# Fitting an antibody Fv to a DUF2087 protein

The target is a DUF2087 domain-containing protein. Its binding site spans helices, strands and loops, with many glutamates set among arginines and nonpolar patches.

Target sequence: MSQKERNVADLFSGGRLIAVPRRAARREQLLAHLAETLFEEGRAYTEPEVNDALRTVHDDCSALRRYLITSGLLTRTRDGSSYRRPDTGESAIPGTTPAA

Starting Fv: VH: EVQLLESGGGLVQPGGSLRLSCAASGFTISSYRMSWVRQAPGKGLEWVSSIIGLSGRTYYADSVKGRFTISRDNSKNTLYLQMNSLRAEDTAVYYCARMPAKPASAGDDDDVWGQGTTVTVSS VL: QAVLTQPASLSASPGASASLTCTLRSGFSAFLYIIYWYQQKPGSPPQYLLRYFYHLLKQQGSGVPSRFSGSKDASANAGILLISGLQSEDEADYYCMIRRRGRDVFGGGTKLTVL

Folding the sequences together gives this model.
Amino acid sequence: MSQKERNVADLFSGGRLIAVPRRAARREQLLAHLAETLFEEGRAYTEPEVNDALRTVHDDCSALRRYLITSGLLTRTRDGSSYRRPDTGESAIPGTTPAA
Amino acid sequence: EVQLLESGGGLVQPGGSLRLSCAASGFTISSYRMSWVRQAPGKGLEWVSSIIGLSGRTYYADSVKGRFTISRDNSKNTLYLQMNSLRAEDTAVYYCARMPAKPASAGDDDDVWGQGTTVTVSS
Amino acid sequence: QAVLTQPASLSASPGASASLTCTLRSGFSAFLYIIYWYQQKPGSPPQYLLRYFYHLLKQQGSGVPSRFSGSKDASANAGILLISGLQSEDEADYYCMIRRRGRDVFGGGTKLTVL
């Protein structure tokens, strides 16, 4: 098991996310994994679709959604009507990328 | 009435080329992950290539990368596989498939598979 | 370097249950991947049955009976397809698949015989 997979796998128990990490680096690894696993690149989603996907992993889907936006792993329109996973092929290690 | 229909298979010599086509009806291919999956005689399934959603991003198995090109013509609702530098190990039934999307996709529909088209690479 | 390993064959009696395993190679965690399951009958293309991530189970194929279900076994690093109440029409080849970085990887398949 790679170090990245080991770091993310430790956050799950009984098929659910135990907790969202407080440390930003570890949290960003979790978020990158969720973005890749749950969302297609370049496809548009409504907020209910995003929430439904995140709810499969964690009850507080709104917190995860906000983190995904602030990390730049998802972007959204200003009115929140459309969310998108950017089609960059970029590494899933986000920086201080502004939310869309 | 959702259908996929492959064509373009046949007998070809090693080093030759073929172009497979897959005509889709009953749905819009640009909304889905569309894939080619092959099955050699008596063997299991092997994923070959995919083209995804509105972006049209493509992915290839290592065994075909650099030799095969997946593409589509959205106005004809048709998927293609250009196969170059064919080898004996490319001999298989080639299926065109609409694959399940990742969980965040509204209206996650059933997969759709064609009946397959046979490619034989032999001298 | 098989990423997914399935037993080549499995036999079970009508009315019994069959538990089909899909083991991920060392370096892959079954908990990090959605496990997709496909059925293929002789002379036919494959058909998607279901997928399993965590507690999510979706009926993906029209007419896929509720007696088909997915799960994971952490100790074995494996996905599980459970078929309960086996019927003769369940005799088929079964493939698991994962999707990683846009690529799909199939297991080698299990031939299920119902006797």

All structures and binding effects described here are computed, not measured. Binder residues are marked VH or VL and numbered sequentially along each chain, not by an antibody scheme. Each candidate is built from and compared with the reference, the best design so far.

## CDR-H2, CDR-H3 and CDR-L3

Problem: Do VH Gly53→Ala, VH Ala106→Val and VL Arg101→Lys together reduce affinity for the target?

Solution: No, predicted affinity increases, and this candidate becomes the reference. VH Ala53 brushes target Glu41, where glycine has no lasting contact. VH Val106 loses alanine's faint contacts with target Arg43 and Glu49, while VL Lys101 keeps the backbone hydrogen bond to target Glu36. The pose shifts, and VL Arg99 gains a salt bridge to target Glu40. The repositioning may explain the gain, but no single swap can be credited.

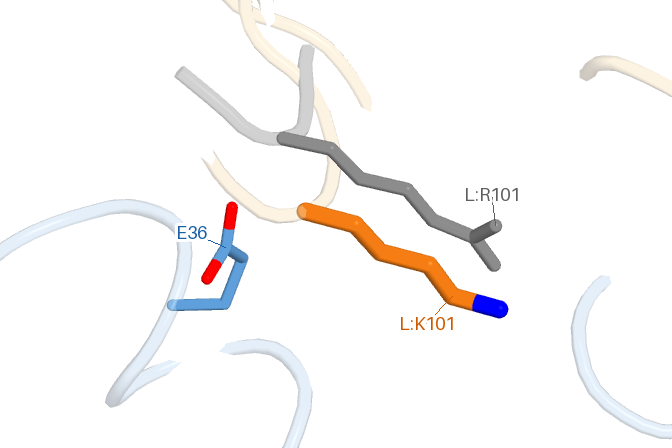
VL Arg101→Lys beside target Glu36, with the old side chain gray, the new one orange and the target blue. Dashes in these pictures mark polar contacts in a single prediction; only those that persist from model to model count as bonds in the text.

## CDR-L2

Problem: How does binding shift, if at all, with VL Tyr54→Phe?

Solution: Predicted binding hardly shifts, so the reference stays. Tyrosine lies against target Phe12, Gly15 and Val57; phenylalanine keeps Phe12 and Gly15. Elsewhere, VH Arg57 meets target Thr88, and VH Lys102 loses a salt bridge to target Glu36. The tyrosine hydroxyl appears to add little.

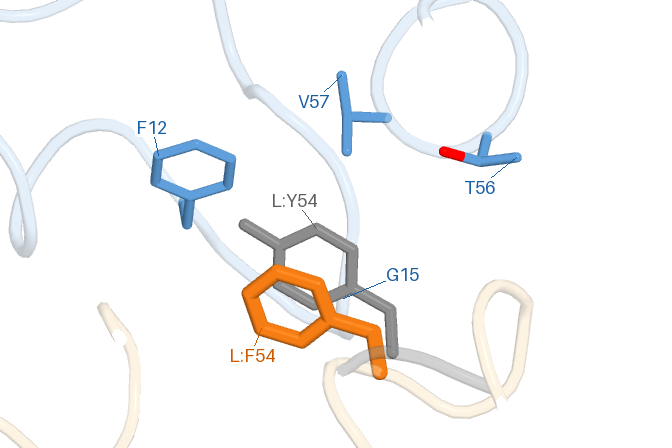
VL Tyr54→Phe among target Phe12, Gly15, Thr56 and Val57.

## CDR-H3 and CDR-H2

Problem: For VH Ala101→Met, indicate the direction of any change in binding.

Solution: No clear change is predicted, and alanine stays. Methionine rests against target Glu40 and Arg43, which alanine only grazes. However, the salt bridge from VL Arg99 to target Glu40 disappears, perhaps offsetting the added packing.

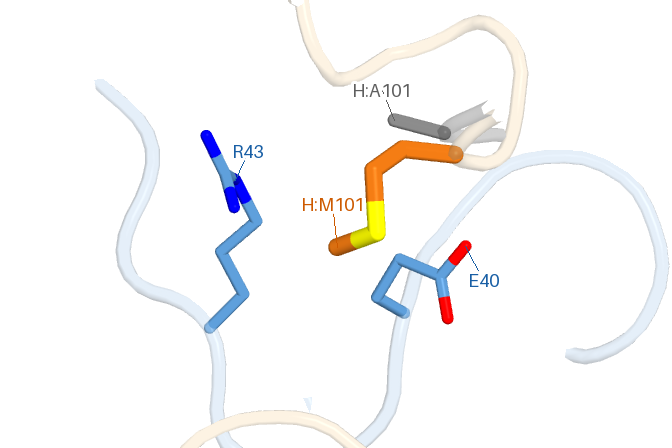
VH Ala101→Met beside target Glu40 and Arg43.

Problem: Identify the impact of VH Leu54→Trp on binding strength.

Solution: Computed strength is essentially unaffected, and leucine stays. Leucine skims target Gly42, Arg43 and Arg84, whereas tryptophan settles against Arg43. Aromatic rings often pair well with arginine, but this contact brings no evident benefit.

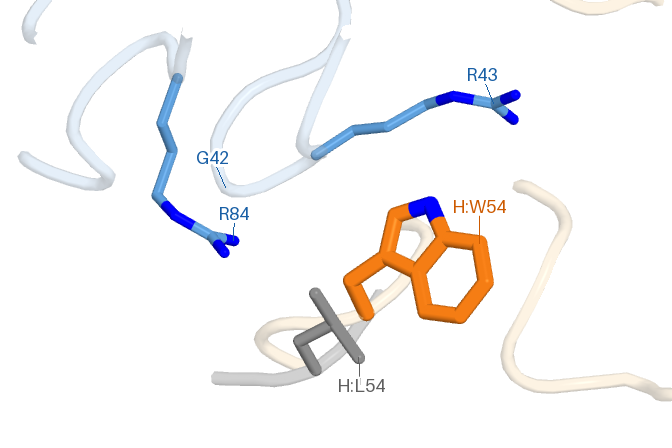
VH Leu54→Trp near target Gly42, Arg43 and Arg84.

Problem: How should VH Arg57→Tyr be ranked against the reference?

Solution: Below it in predicted binding, so arginine stays. Arginine lies along target Asp87 and Gly89, forming a salt bridge with Asp87 and a hydrogen bond to the backbone of target Glu90. Tyrosine keeps only the packing against Asp87, and VL Ser29 also loses contact with target Met1 and Glu5. A long, positive side chain probably suits this acidic loop better than a neutral ring.

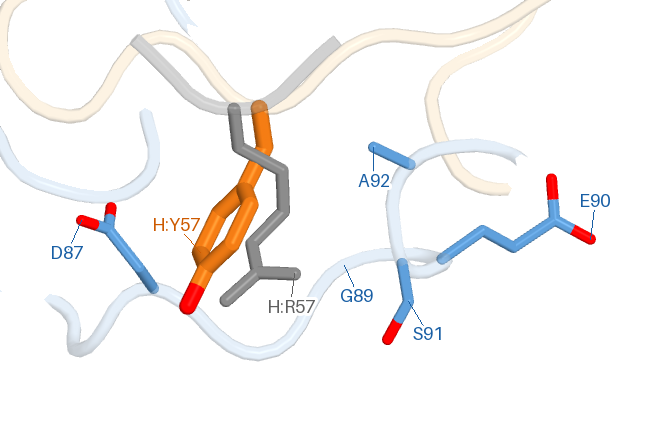
VH Arg57→Tyr alongside target Asp87, Gly89 and Glu90.

Problem: Does VH Ser55→Thr reduce how well the binder holds the target?

Solution: No, the modelled hold is about the same, and serine stays. Serine's hydrogen bond to target Asp87 gives way to packing by threonine. VL Leu56 gains contact with target Thr56, while VL Arg99 loses its salt bridge to target Glu40. These exchanges may roughly cancel.

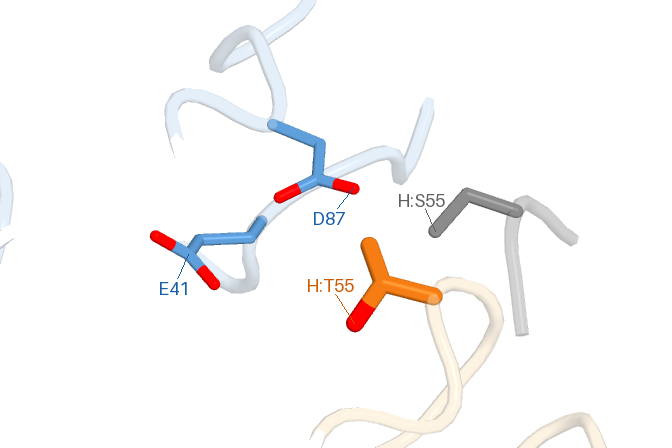
VH Ser55→Thr with target Glu41 and Asp87.

Problem: Does VH Ile52→His reduce affinity for the target?

Solution: No, predicted affinity seems steady, and isoleucine stays. Both side chains touch target Glu41, and histidine adds a hydrogen bond to its backbone. VH Arg57 gains a salt bridge to that glutamate, and VH Leu54 meets target Arg43. Possibly balancing these gains, VL Ser29 loses its hydrogen bond to target Glu5, and VL Arg99 its salt bridge to target Glu40.

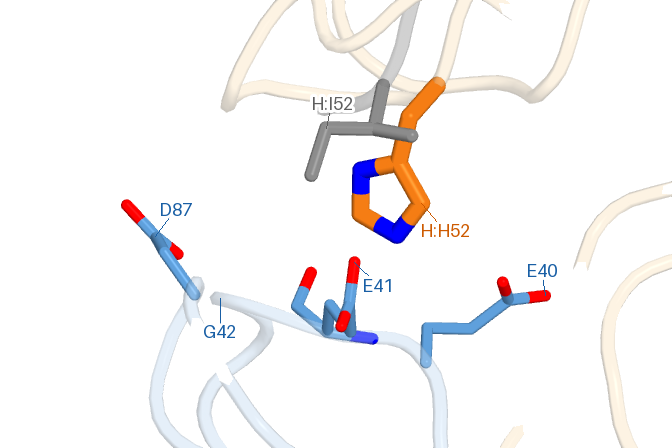
VH Ile52→His near target Glu40, Glu41, Gly42 and Asp87.

Problem: How does binding shift, if at all, with VH Ala101→Leu?

Solution: Predicted binding shifts upward, making this candidate the reference. Like alanine, leucine only grazes target Glu40 and Arg43, so its own contacts do not explain the result. Elsewhere, VH Leu54 settles against target Gly42 and Arg43, and VH Arg57 forms a salt bridge with target Glu41. VH Tyr59 loses its hydrogen bond to that glutamate, and VL Ser29 releases target Met1 and Glu5. Since methionine makes closer contact here without benefit, leucine may act indirectly, by changing how the loops sit.

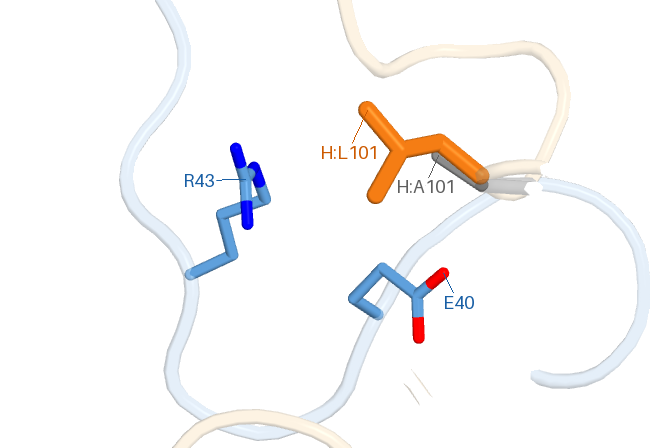
VH Ala101→Leu beside target Glu40 and Arg43.

## CDR-L2 near target Gly15

Problem: For VL Tyr54→Asn, indicate the direction of any change in binding.

Solution: Upward: modelled binding improves, and the swap joins the reference. Tyrosine rests on target Gly15, Thr56 and Val57. Asparagine stays against Gly15 and hydrogen-bonds to the backbones of Gly15 and Thr56, although VL Phe53 loses contact with target Thr37. With phenylalanine no better than tyrosine, a compact amide that pairs with exposed backbone seems to suit this spot more than a ring does.

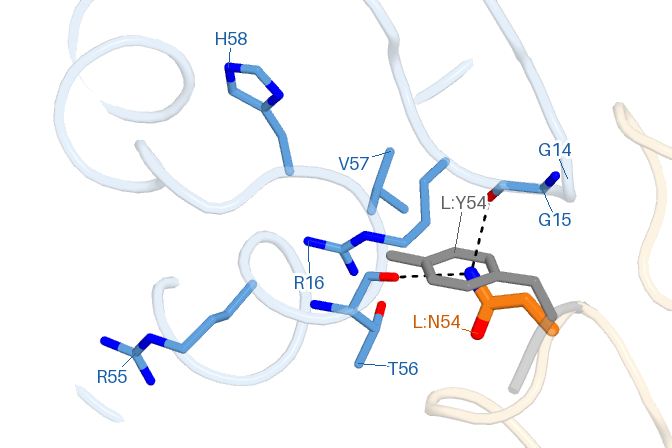
VL Tyr54→Asn among target Gly15, Arg16, Thr56 and Val57.

## CDR-H2 and CDR-H1

Problem: Identify the impact of VH Ile52→Val on binding strength.

Solution: Predicted strength is much the same, and the reference stands. In this reference isoleucine only brushes target Glu41, as does the smaller valine. Together with the histidine result, this suggests a tolerant position.

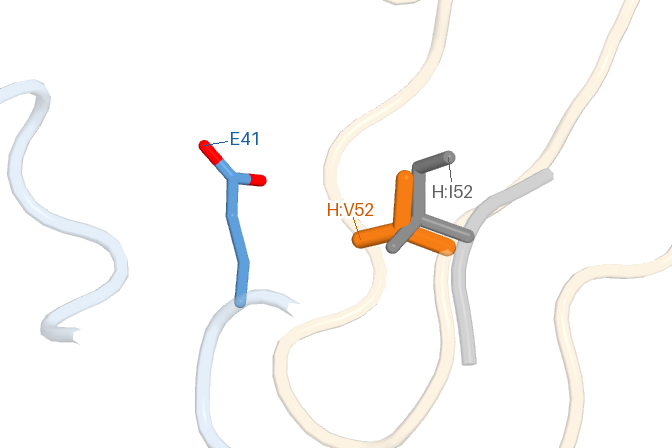
VH Ile52→Val beside target Glu41.

Problem: How should VH Ser31→Asn be ranked against the reference?

Solution: Level with it in computed binding, so serine stays. A glancing contact with target Arg43 becomes a hydrogen bond from the binder's backbone. That bond does not use the new side chain and appears to be worth little.

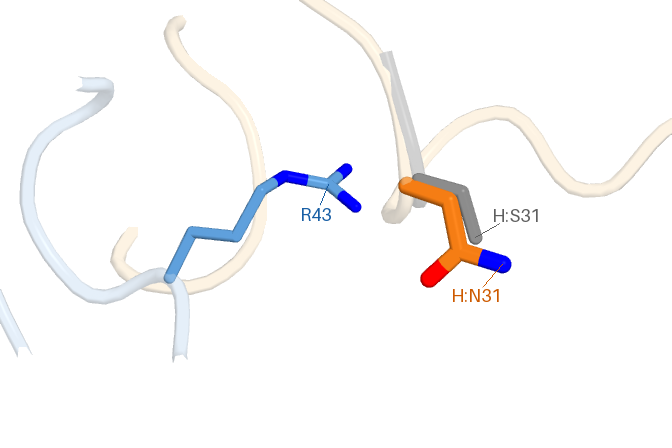
VH Ser31→Asn beside target Arg43.

## CDR-L3, CDR-L1 and CDR-H2

Problem: Does VL Lys101→Leu reduce how well the binder holds the target?

Solution: No, the predicted hold is essentially unaffected, and lysine stays. Lysine now scarcely reaches target Glu36, and leucine has no lasting contact. VH Arg57 gains a hydrogen bond to the backbone of target Thr88, and VH Leu101 closes on target Glu40. Despite the nearby glutamate, positive charge seems dispensable at VL position 101.

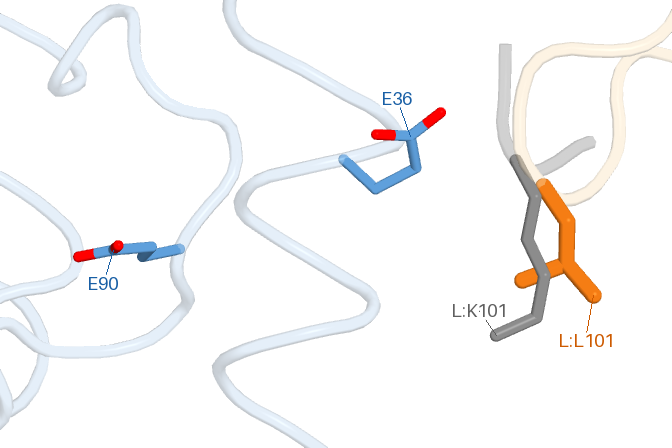
VL Lys101→Leu with target Glu36 and Glu90.

Problem: Does VL Phe31→Val reduce affinity for the target?

Solution: No, computed affinity increases, and this candidate becomes the reference. Phenylalanine lies over target Gly14 and Gly15, whereas valine sits against target Phe12. Glycines offer no side chain to nestle against, so the smaller residue probably finds a better hydrophobic partner in the target's ring.

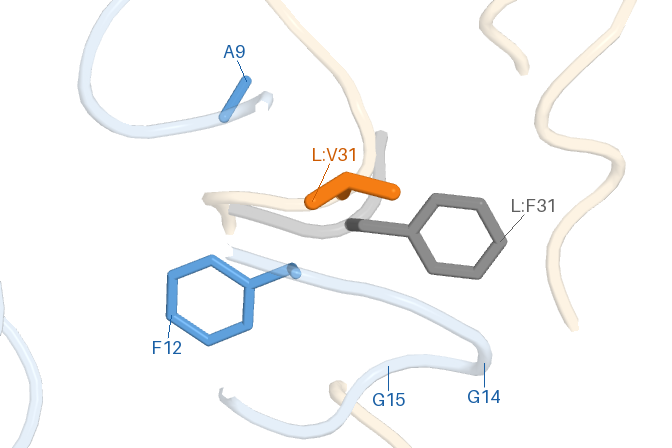
VL Phe31→Val among target Ala9, Phe12, Gly14 and Gly15.

Problem: How does binding shift, if at all, with VH Tyr59→Ala?

Solution: No real shift is predicted, and tyrosine stays. Having already lost its hydrogen bond to target Glu41, tyrosine only skims that residue, and alanine makes no persistent contact. Removing the ring therefore seems to cost little.

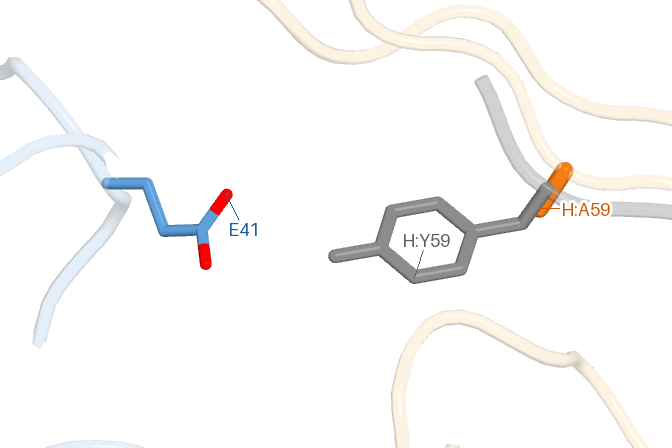
VH Tyr59→Ala near target Glu41.

Problem: For VL Ser26→Asn, indicate the direction of any change in binding.

Solution: Modelled binding moves in neither direction, and serine stays. Both residues make only marginal contact with target Met1, which suggests a peripheral position.

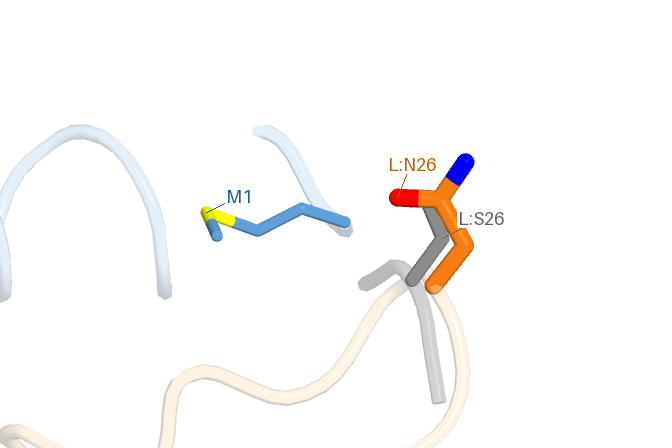
VL Ser26→Asn beside target Met1.

## The whole interface

The best design carries VH Gly53→Ala, VH Ala101→Leu, VH Ala106→Val, VL Phe31→Val, VL Tyr54→Asn and VL Arg101→Lys. It is predicted to bind far better than the starting Fv, and its interface is modelled with confidence.

Final Fv: VH: EVQLLESGGGLVQPGGSLRLSCAASGFTISSYRMSWVRQAPGKGLEWVSSIIALSGRTYYADSVKGRFTISRDNSKNTLYLQMNSLRAEDTAVYYCARMPLKPASVGDDDDVWGQGTTVTVSS VL: QAVLTQPASLSASPGASASLTCTLRSGFSAVLYIIYWYQQKPGSPPQYLLRYFNHLLKQQGSGVPSRFSGSKDASANAGILLISGLQSEDEADYYCMIRRKGRDVFGGGTKLTVL

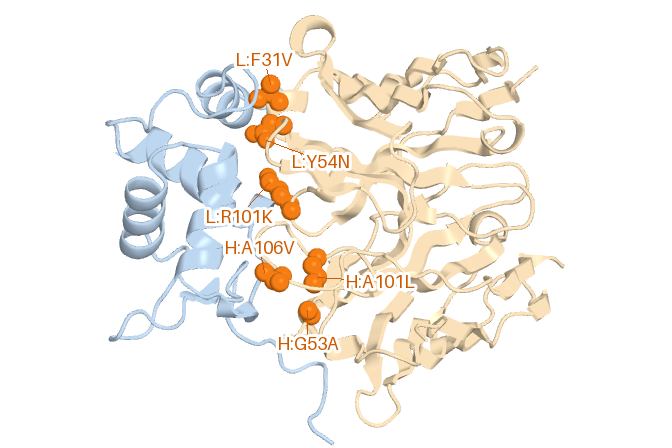
The final complex, with the target pale blue, the binder pale orange and side chains that differ from the start as orange spheres.

The predictions favor a binder that meets the target's acidic residues with well-placed positive charges. In the final model, VH Arg57 pairs with target Glu41, VH Lys102 with target Glu36, and VL Arg100 with target Glu5. Of these, only VH Arg57 is tested by a swap. Also in contact, though untested, are VH Pro103, Ala104 and Ser105, which follow the target from Leu38 to Tyr45, and VL Leu32, which rests among target Val8, Ala9, Phe12 and His33.

Around these contacts, the predictions favor a small branched hydrophobe at VL 31 against target Phe12, a short amide at VL 54 for the backbones of target Gly15 and Thr56, and leucine over alanine or methionine at VH 101. VH Ala53, VH Val106 and VL Lys101 are supported only as a group. Extra bulk at VH 54 brings no predicted gain, nor do the swaps tried at VH 31, 52, 55 and 59 or VL 26. The change the predictions advise against is replacing VH Arg57 with a neutral ring such as tyrosine beside the target's acidic loop.